Target, the transcriptional regulator LsrR from Bacillota (possibly a single domain): MESLYDTNDARQAEWTKNVAGEVCTHFFDAEGKVVTPPFRDRIIAISLEDYMKIPVRIGVAGSLEKKDAIRAALKGGYVNVLITDLQTAKELL

Starting design, a 73-residue minibinder: MSNATYVGQFVLEDGTPVFIFKDGDTPRLVVADADAEEIDEETARPATERTRREAARAVKRRYGDAAPIADIN

Computed backbone of the complex, before any changes:
């Protein structure tokens, strides 16, 4: 059965089950823990280590649908300044 | 809100105020004036993607060009 082949796409789909959000190509779960994609060819991007060394990291989100992703990003420390609309900010408090 | 530090504010293109706070050295955001009974849901509107990007640029000018700005997805 074609769906039983464990291609890179199938493994990518499995790893996303726990993903709560993403910032700068870095994925995390609802507890803010990093989720590493199973990319065979790494896309060149800033490493998480280098990103986290930057003292101010600004996140932008403006939809109530993103509430859980925003919470996870804040919990994991991936952003420490949030730009959002007032209604979304009130739901995060 | 004894540890909150006011870091700035701006008004989005549609007139929506966005208040930026840091809670001491903690990376959590305290949004809006903590004393604000003035913030109500009738005047709060979702910012457009354009106006949120303008707000992010204003915050970046305050914190320096090195501060990355990213969408949360």
């Amino acid at each position: 059965m074609e769906s039983l082949y464990d291609t890179n796409d199938a493994r990518q789909a499995e790893w996303t089950k726990n993903v709560a959000g993403e910032v700068c190509t870095h994925f995390f779960d609802a507890e803010g823990k990093v989720v590493t994609p199973p990319f065979r060819d790494r896309i060149i991007a800033i490493s998480l280590e280098d990103y986290m060394k930057i003292p101010v990291r600004i996140g932008v989100a403006g939809s109530l649908e993103k509430k859980d992703a925003i919470r996870a990003a804040l919990k994991g420390g991936y952003v420490n300044v949030l730009i959002t609309d007032l209604q979304t900010a009130k739901e995060l408090l | 809100m004894s540890n909150a530090t006011y870091v700035g504010q701006f008004v989005l293109e549609d007139g929506t105020p966005v208040f930026i706070f840091k809670d001491g050295d903690t990376p959590r955001l305290v949004v809006a004036d903590a004393d604000a009974e003035e913030i109500d849901e009738e005047t709060a509107r979702p910012a457009t993607e354009r106006t949120r990007r303008e707000a992010a640029r204003a915050v970046k000018r305050r914190y320096g060009d090195a501060a990355p700005i990213a969408d949360i997805n």

All structures here are computed rather than measured, and the verdict on whether an edit strengthens, weakens or maintains binding is also computational.

The binder's fourth strand runs along the target's V56–V60 strand, with backbone hydrogen bonds from binder P68 and A70. At its end, binder I72 sits among target V23, G59, A69, I70 and A73, and binder N73 hydrogen bonds to target E22. The binder's helix lies over the same target strand, while its first and third strands touch the target's N80–I83 stretch.

## Design 1: I39T

Binder I39 lies in a loop with no consistent target contact. With threonine there, the design ranks about level with the start. Its placement on the target is uncertain, however, so this is weak evidence of tolerance. The edit is dropped.

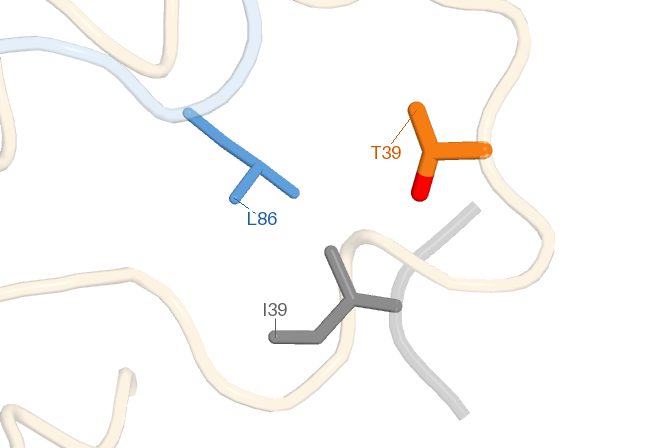
I39T near target L86, with the variant overlaid on the earlier pose, the old side chain gray, the new one orange and the target blue. Dashes in these pictures mark polar contacts in a single prediction; the discussion ignores those that don't recur across predictions.

## Design 2: R52L/P68L

The binder's helical R52 rests against target V60 and G62. Its P68 contacts target Y51, I54 and R57 and makes a backbone hydrogen bond to I58. Predicted binding is much stronger, and this becomes the best design so far.

Binder L52 meets target G62, I83 and T84, a setting that plausibly suits leucine better than a charge. L68 keeps target Y51, I54 and I58 and adds a backbone bond to V56, probably because it has the amide hydrogen that proline lacks. Binder A66 now also bonds to target V56 and touches P55, extending the strand pairing, and binder I72 reaches target V79. The two edits share the credit.

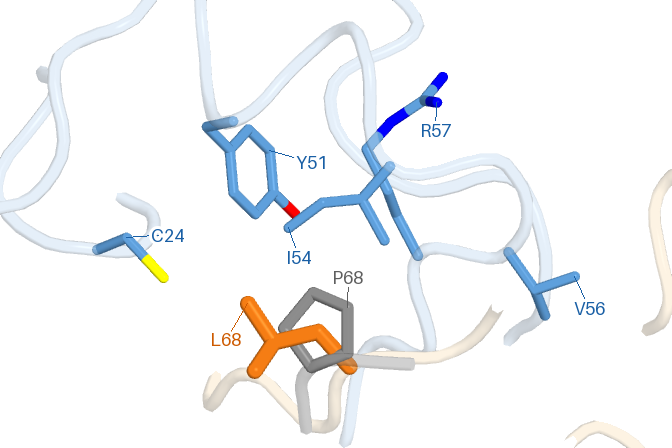
P68L with target C24, Y51, I54, V56 and R57.

## Design 3: I72W

Binder I72 fills the target's largely nonpolar pocket and bonds through its backbone to V60 and K66. Tryptophan is predicted to destabilize the complex and is dropped. The ring reaches target L82, but the K66 bond disappears, as do the bonds from binder A70 to target V60 and from the binder N73 side chain to target E22. Despite a new backbone bond from binder D71 to target C24, the bulk seems to pry the strand end out of place.

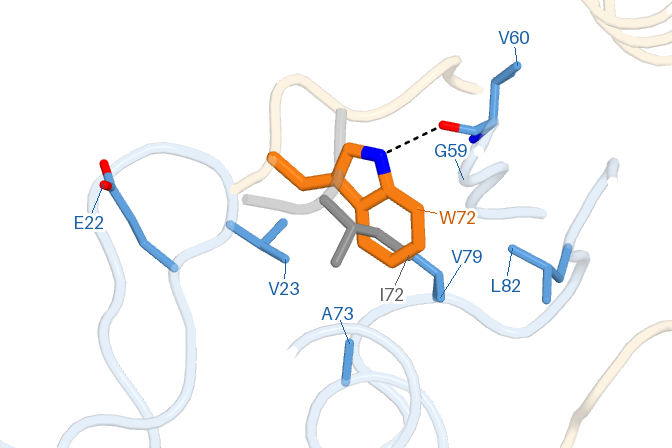
I72W with target E22, V23, G59, V60, A73, V79 and L82.

## Design 4: S2N/L68V

Binder S2 has no regular partner, whereas L68 lies against target Y51 and I54. The ranking is essentially unchanged, and neither edit is kept. The binder settles somewhat differently, with V68 trading target Y51 for R57 but retaining the backbone bonds to V56 and I58. Those bonds may matter more than side-chain length.

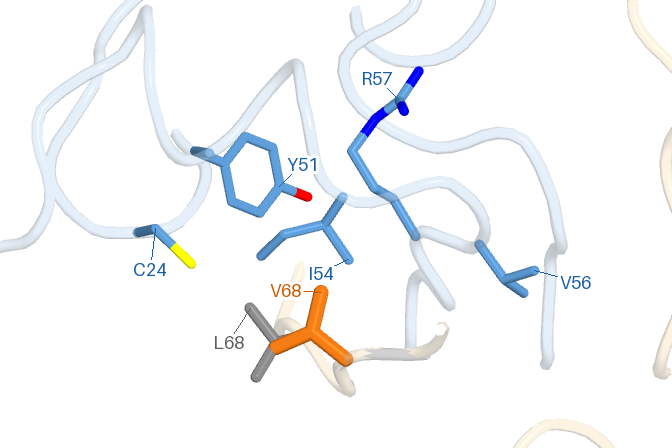
L68V with target C24, Y51, I54, V56 and R57.

## Design 5: R28P/D35V

R28, on the binder's third strand, touches target N80, while binder D35 is in a loop clear of the target. Predicted affinity holds steady, so both edits are left behind. Neither new residue makes a lasting contact. Binder Y6, F19 and F21 pick up target L93, D85 and L82, respectively, and binder L52 leaves target G62, a reshuffle with no net benefit.

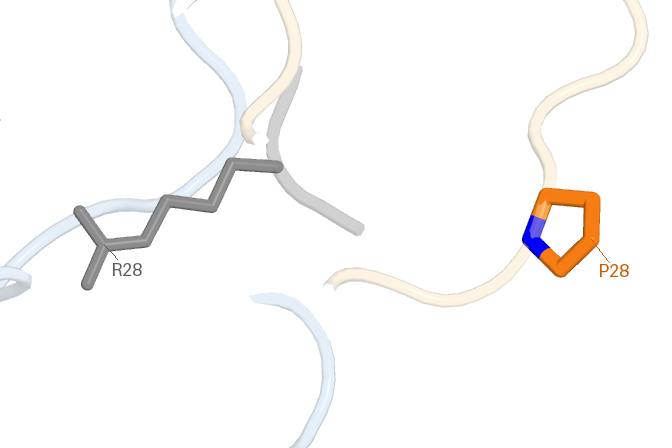
R28P, with the old binder overlaid on the new pose and no target residue near enough to draw.

## Design 6: L29V/I72N

Binder L29 grazes target N80, V81 and L82, and binder I72 occupies the pocket. The calculation strongly disfavors the pair, which is discarded. No reliable pose emerges. Putting a polar amide among nonpolar side chains is the likelier cause, though L29V may contribute.

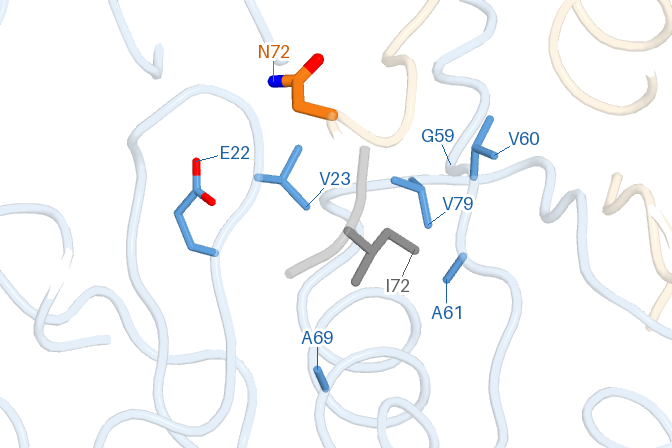
I72N, overlaid on the earlier pose, with target E22, V23, G59, V60, A61, A69 and V79.

## Design 7: A56S/N73S

The binder's helical A56 lightly touches target I58, V60 and I83, while its N73 holds target E22 through backbone and side chain. This design ranks far lower and is rejected, with no dependable model of the complex. Serine could be too polar at 56, too short to reach target E22 from 73, or both.

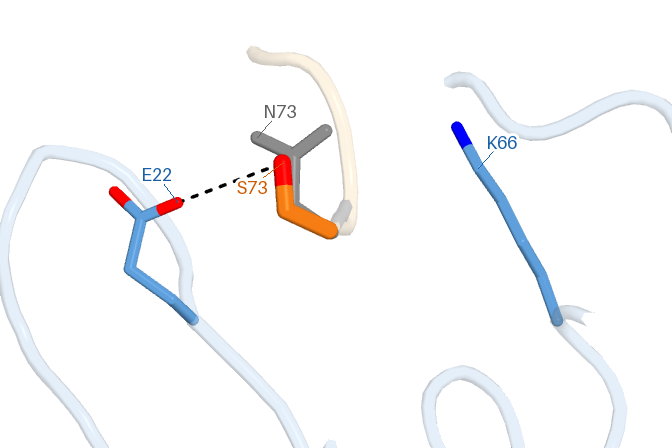
N73S with target E22 and K66.

## Design 8: E37L/L68V

Binder E37 is a loop residue without a target partner, and L68 again starts against target Y51 and I54. The calculation has no preference, so the best design so far stands. Binder L37 finds nothing to touch. V68 once more contacts target I54 and R57 with its backbone bonds intact, supporting the idea that either aliphatic residue serves.

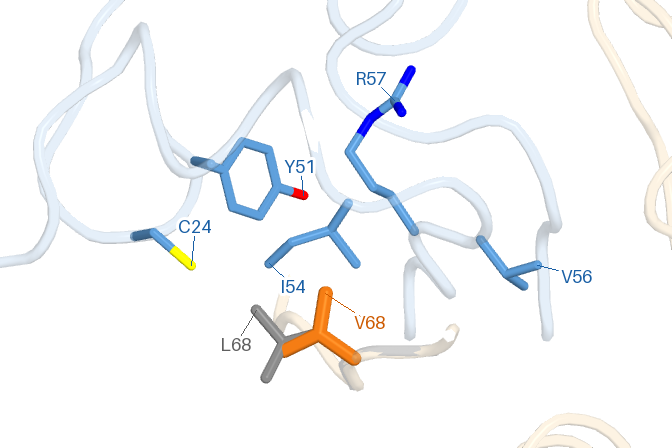
L68V beside target C24, Y51, I54, V56 and R57.

## Design 9: P27H

P27, on the binder's third strand, just brushes target N80. Histidine leaves predicted binding where it was and is not kept. It only skims target N80 and V81, apparently too loosely to matter.

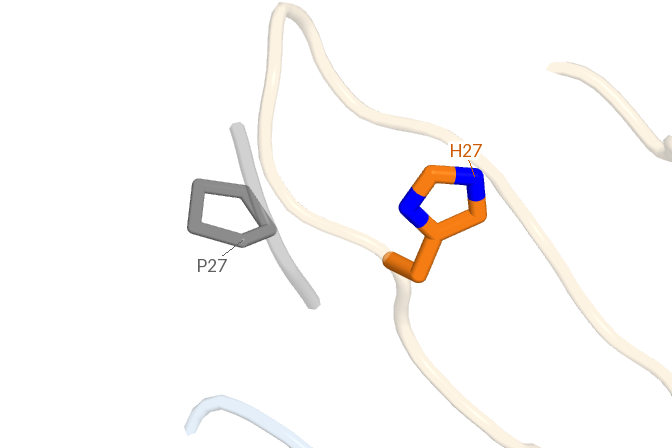
P27H, with no target residue within drawing range.

## Design 10: A66G

Binder A66 touches target P55 and makes a backbone bond to V56. The glycine version ranks about the same and is set aside. It loses the P55 contact but keeps the bond, suggesting that the methyl group adds little.

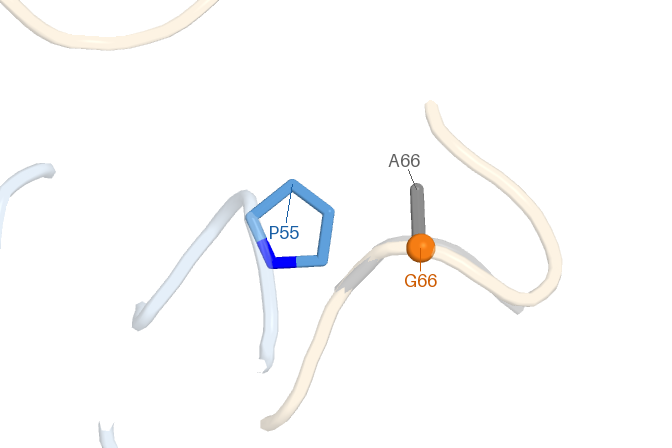
A66G with target P55.

## Design 11: A32S/E37L

Neither A32 nor E37, both in binder loops, engages the target. The predicted stability of the complex is unchanged, and neither edit goes forward. Binder S32 grazes target T84, binder L37 stays clear, and binder V59 gains target I83, all evidently minor changes.

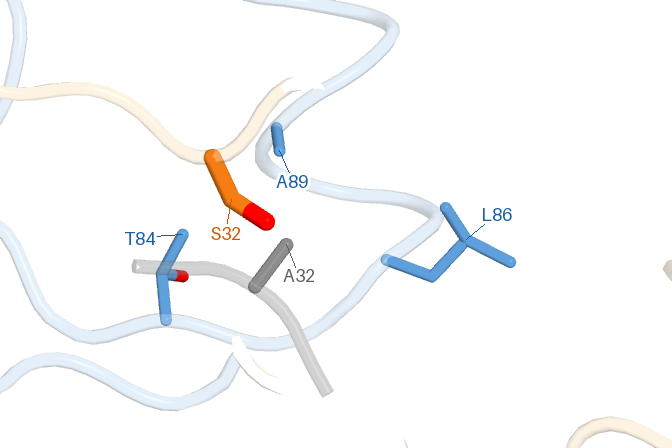
A32S with target T84, L86 and A89.

## Design 12: A32Q/L52Y

Binder A32 has no steady partner, while L52 sits against target G62, I83 and T84. Predicted affinity falls, and the pair is dropped. Yet Y52 keeps those contacts and adds hydrogen bonds to target G62 and D85, and binder Q32 remains free. The contacts do not explain the loss, though accommodating a large ring with a hydroxyl may cost more than the bonds repay.

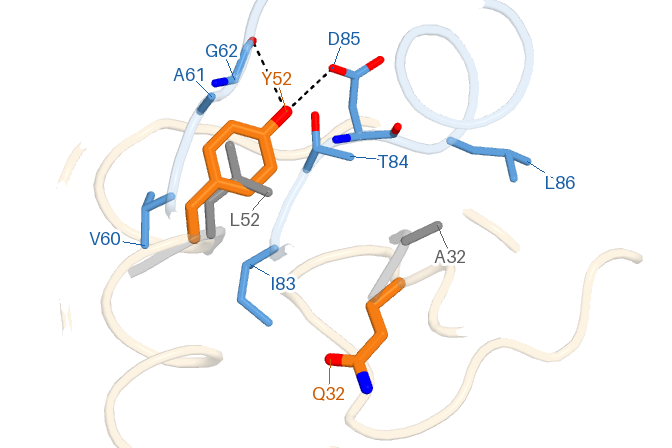
L52Y and A32Q with target V60, A61, G62, I83, T84, D85 and L86.

## Design 13: D71E

D71, on the binder's fourth strand, makes glancing contact with target E22, V23, C24 and V60. Glutamate ranks lower and is not adopted. It forms a salt bridge with target K66, while binder L52 loses target G62. An exposed ion pair often contributes little, but the reason for the decline is unclear.

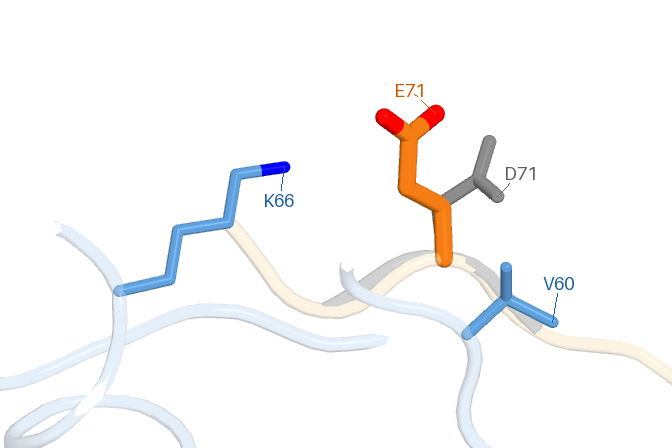
D71E with target V60 and K66.

## Design 14: D35I/I69F

Binder D35 lies off the interface, whereas binder I69 rests on target I58 in the middle of the paired strands. The edits are predicted to destabilize the complex severely and are discarded. The binder can no longer be placed with confidence. Since valine at 35 appeared harmless in design 5, crowding by the phenyl ring at 69 is the stronger suspect.

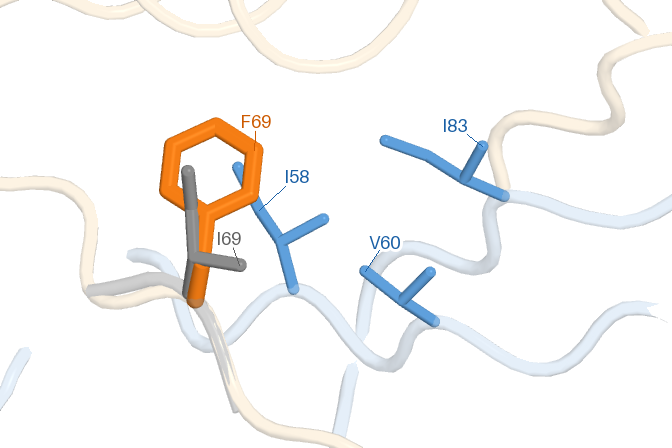
I69F with target I58, V60 and I83.

## Design 15: P27T/L52M

Binder P27 has only its slight contact with target N80, and binder L52 lies against target G62, I83 and T84. The design ties with the best design so far, which stays. T27 brushes target L74, and M52 preserves leucine's contacts while adding target A61. A flexible nonpolar chain seems an adequate substitute there.

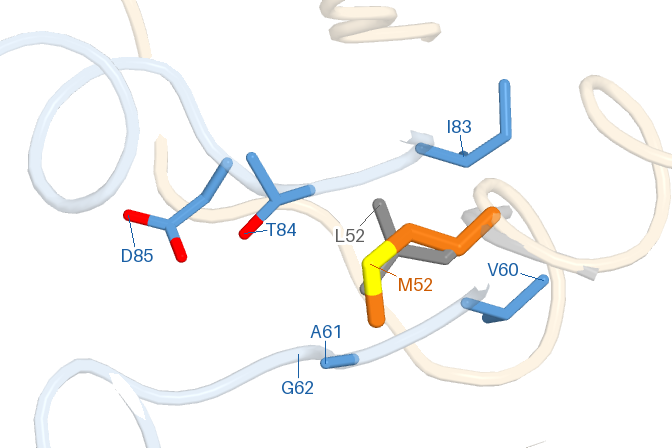
L52M with target V60, A61, G62, I83, T84 and D85.

## Design 16: R28I/A66D

Binder R28 touches target N80, and binder A66 contacts target P55 and bonds to V56. Predicted affinity rises sharply, making this the best design so far.

Binder D66 keeps alanine's contacts, but the binder repositions. I28 lies against target L82, binder P27 forms a backbone bond to L82, and binder L29 contacts target I83 and bonds to T84. The third strand thus pairs with a second target strand. Isoleucine's preference for strands and its fit against leucine could explain this, although neither edit is tested alone. Binder L52 again loses target G62, so that contact looks dispensable.

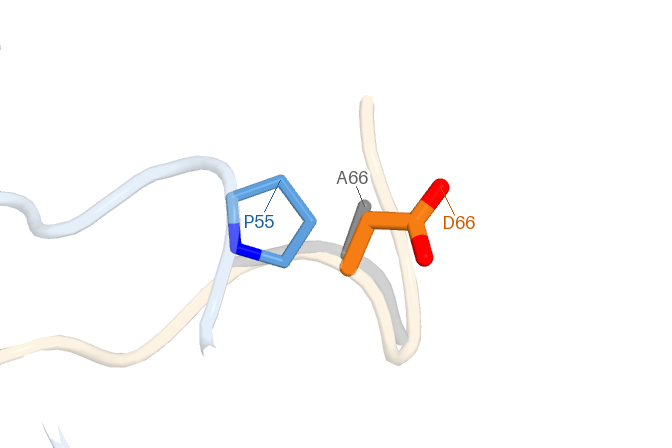
A66D with target P55.

## Design 17: P27I

Binder P27 now touches target V81 and bonds to the L82 backbone. Isoleucine is favored by the calculation and is carried forward. It gives up the V81 contact but makes backbone bonds to both target N80 and L82. A free amide hydrogen probably extends the pairing. Histidine and threonine also offered one, but they were tried before this strand had moved into register.

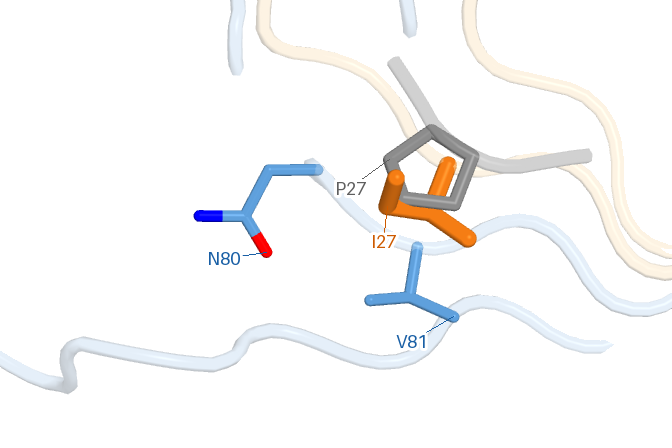
P27I with target N80 and V81.

## Design 18: I39L/E42T

Binder I39 and E42 are loop residues with no persistent target contact. Predicted binding is neither stronger nor weaker, and the edits are not kept. Both replacements also stay off the interface, which likely explains the tie.

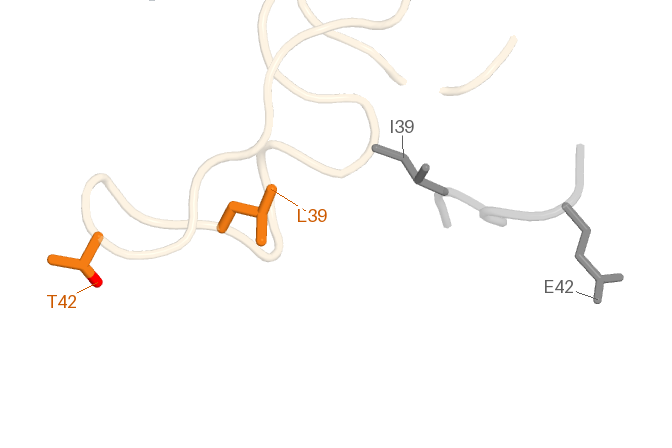
I39L and E42T, with the old binder overlaid on the new pose and no target residue close enough to show.

## The final design and its site

The best overall is design 17, which carries P27I/R28I/R52L/A66D/P68L, ranks far above the start and has a confidently modelled interface.

Final sequence: MSNATYVGQFVLEDGTPVFIFKDGDTIILVVADADAEEIDEETARPATERTLREAARAVKRRYGDDALIADIN

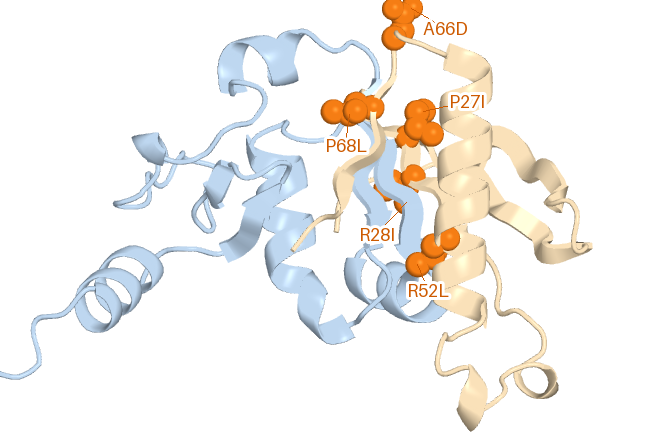
The final complex, with the target pale blue, the binder pale orange and side chains that differ from the start as orange spheres.

The predictions favor a binder that pairs with two target strands. Binder residues 66, 68, 70 and 72 make backbone bonds along target V56–V60, and binder 27, 29 and 31 do so along target N80–T84. Once a strand is in register, proline at 27 or 68 appears to waste a hydrogen bond.

Between these bonds, the preferred side chains are mostly aliphatic and of moderate size. On the binder, that means isoleucine at 27, isoleucine at 28 against target L82, leucine or methionine at 52 beside target I83, leucine or valine at 68 by target I54, isoleucine at 69 on target I58, and isoleucine in the pocket at 72. Binder A56, D71 and N73, the last bonded to target E22, are best retained, while the loop positions tried from 35 to 42 offer no predicted gain.

The calculations argue against tryptophan at binder 72 and glutamate at 71. On the weaker evidence of paired edits, they also disfavor aromatic rings at 52 and 69, asparagine at 72, and serines at 56 and 73. New side-chain hydrogen bonds or salt bridges are no guarantee of improvement here, whereas every predicted gain comes with longer backbone pairing.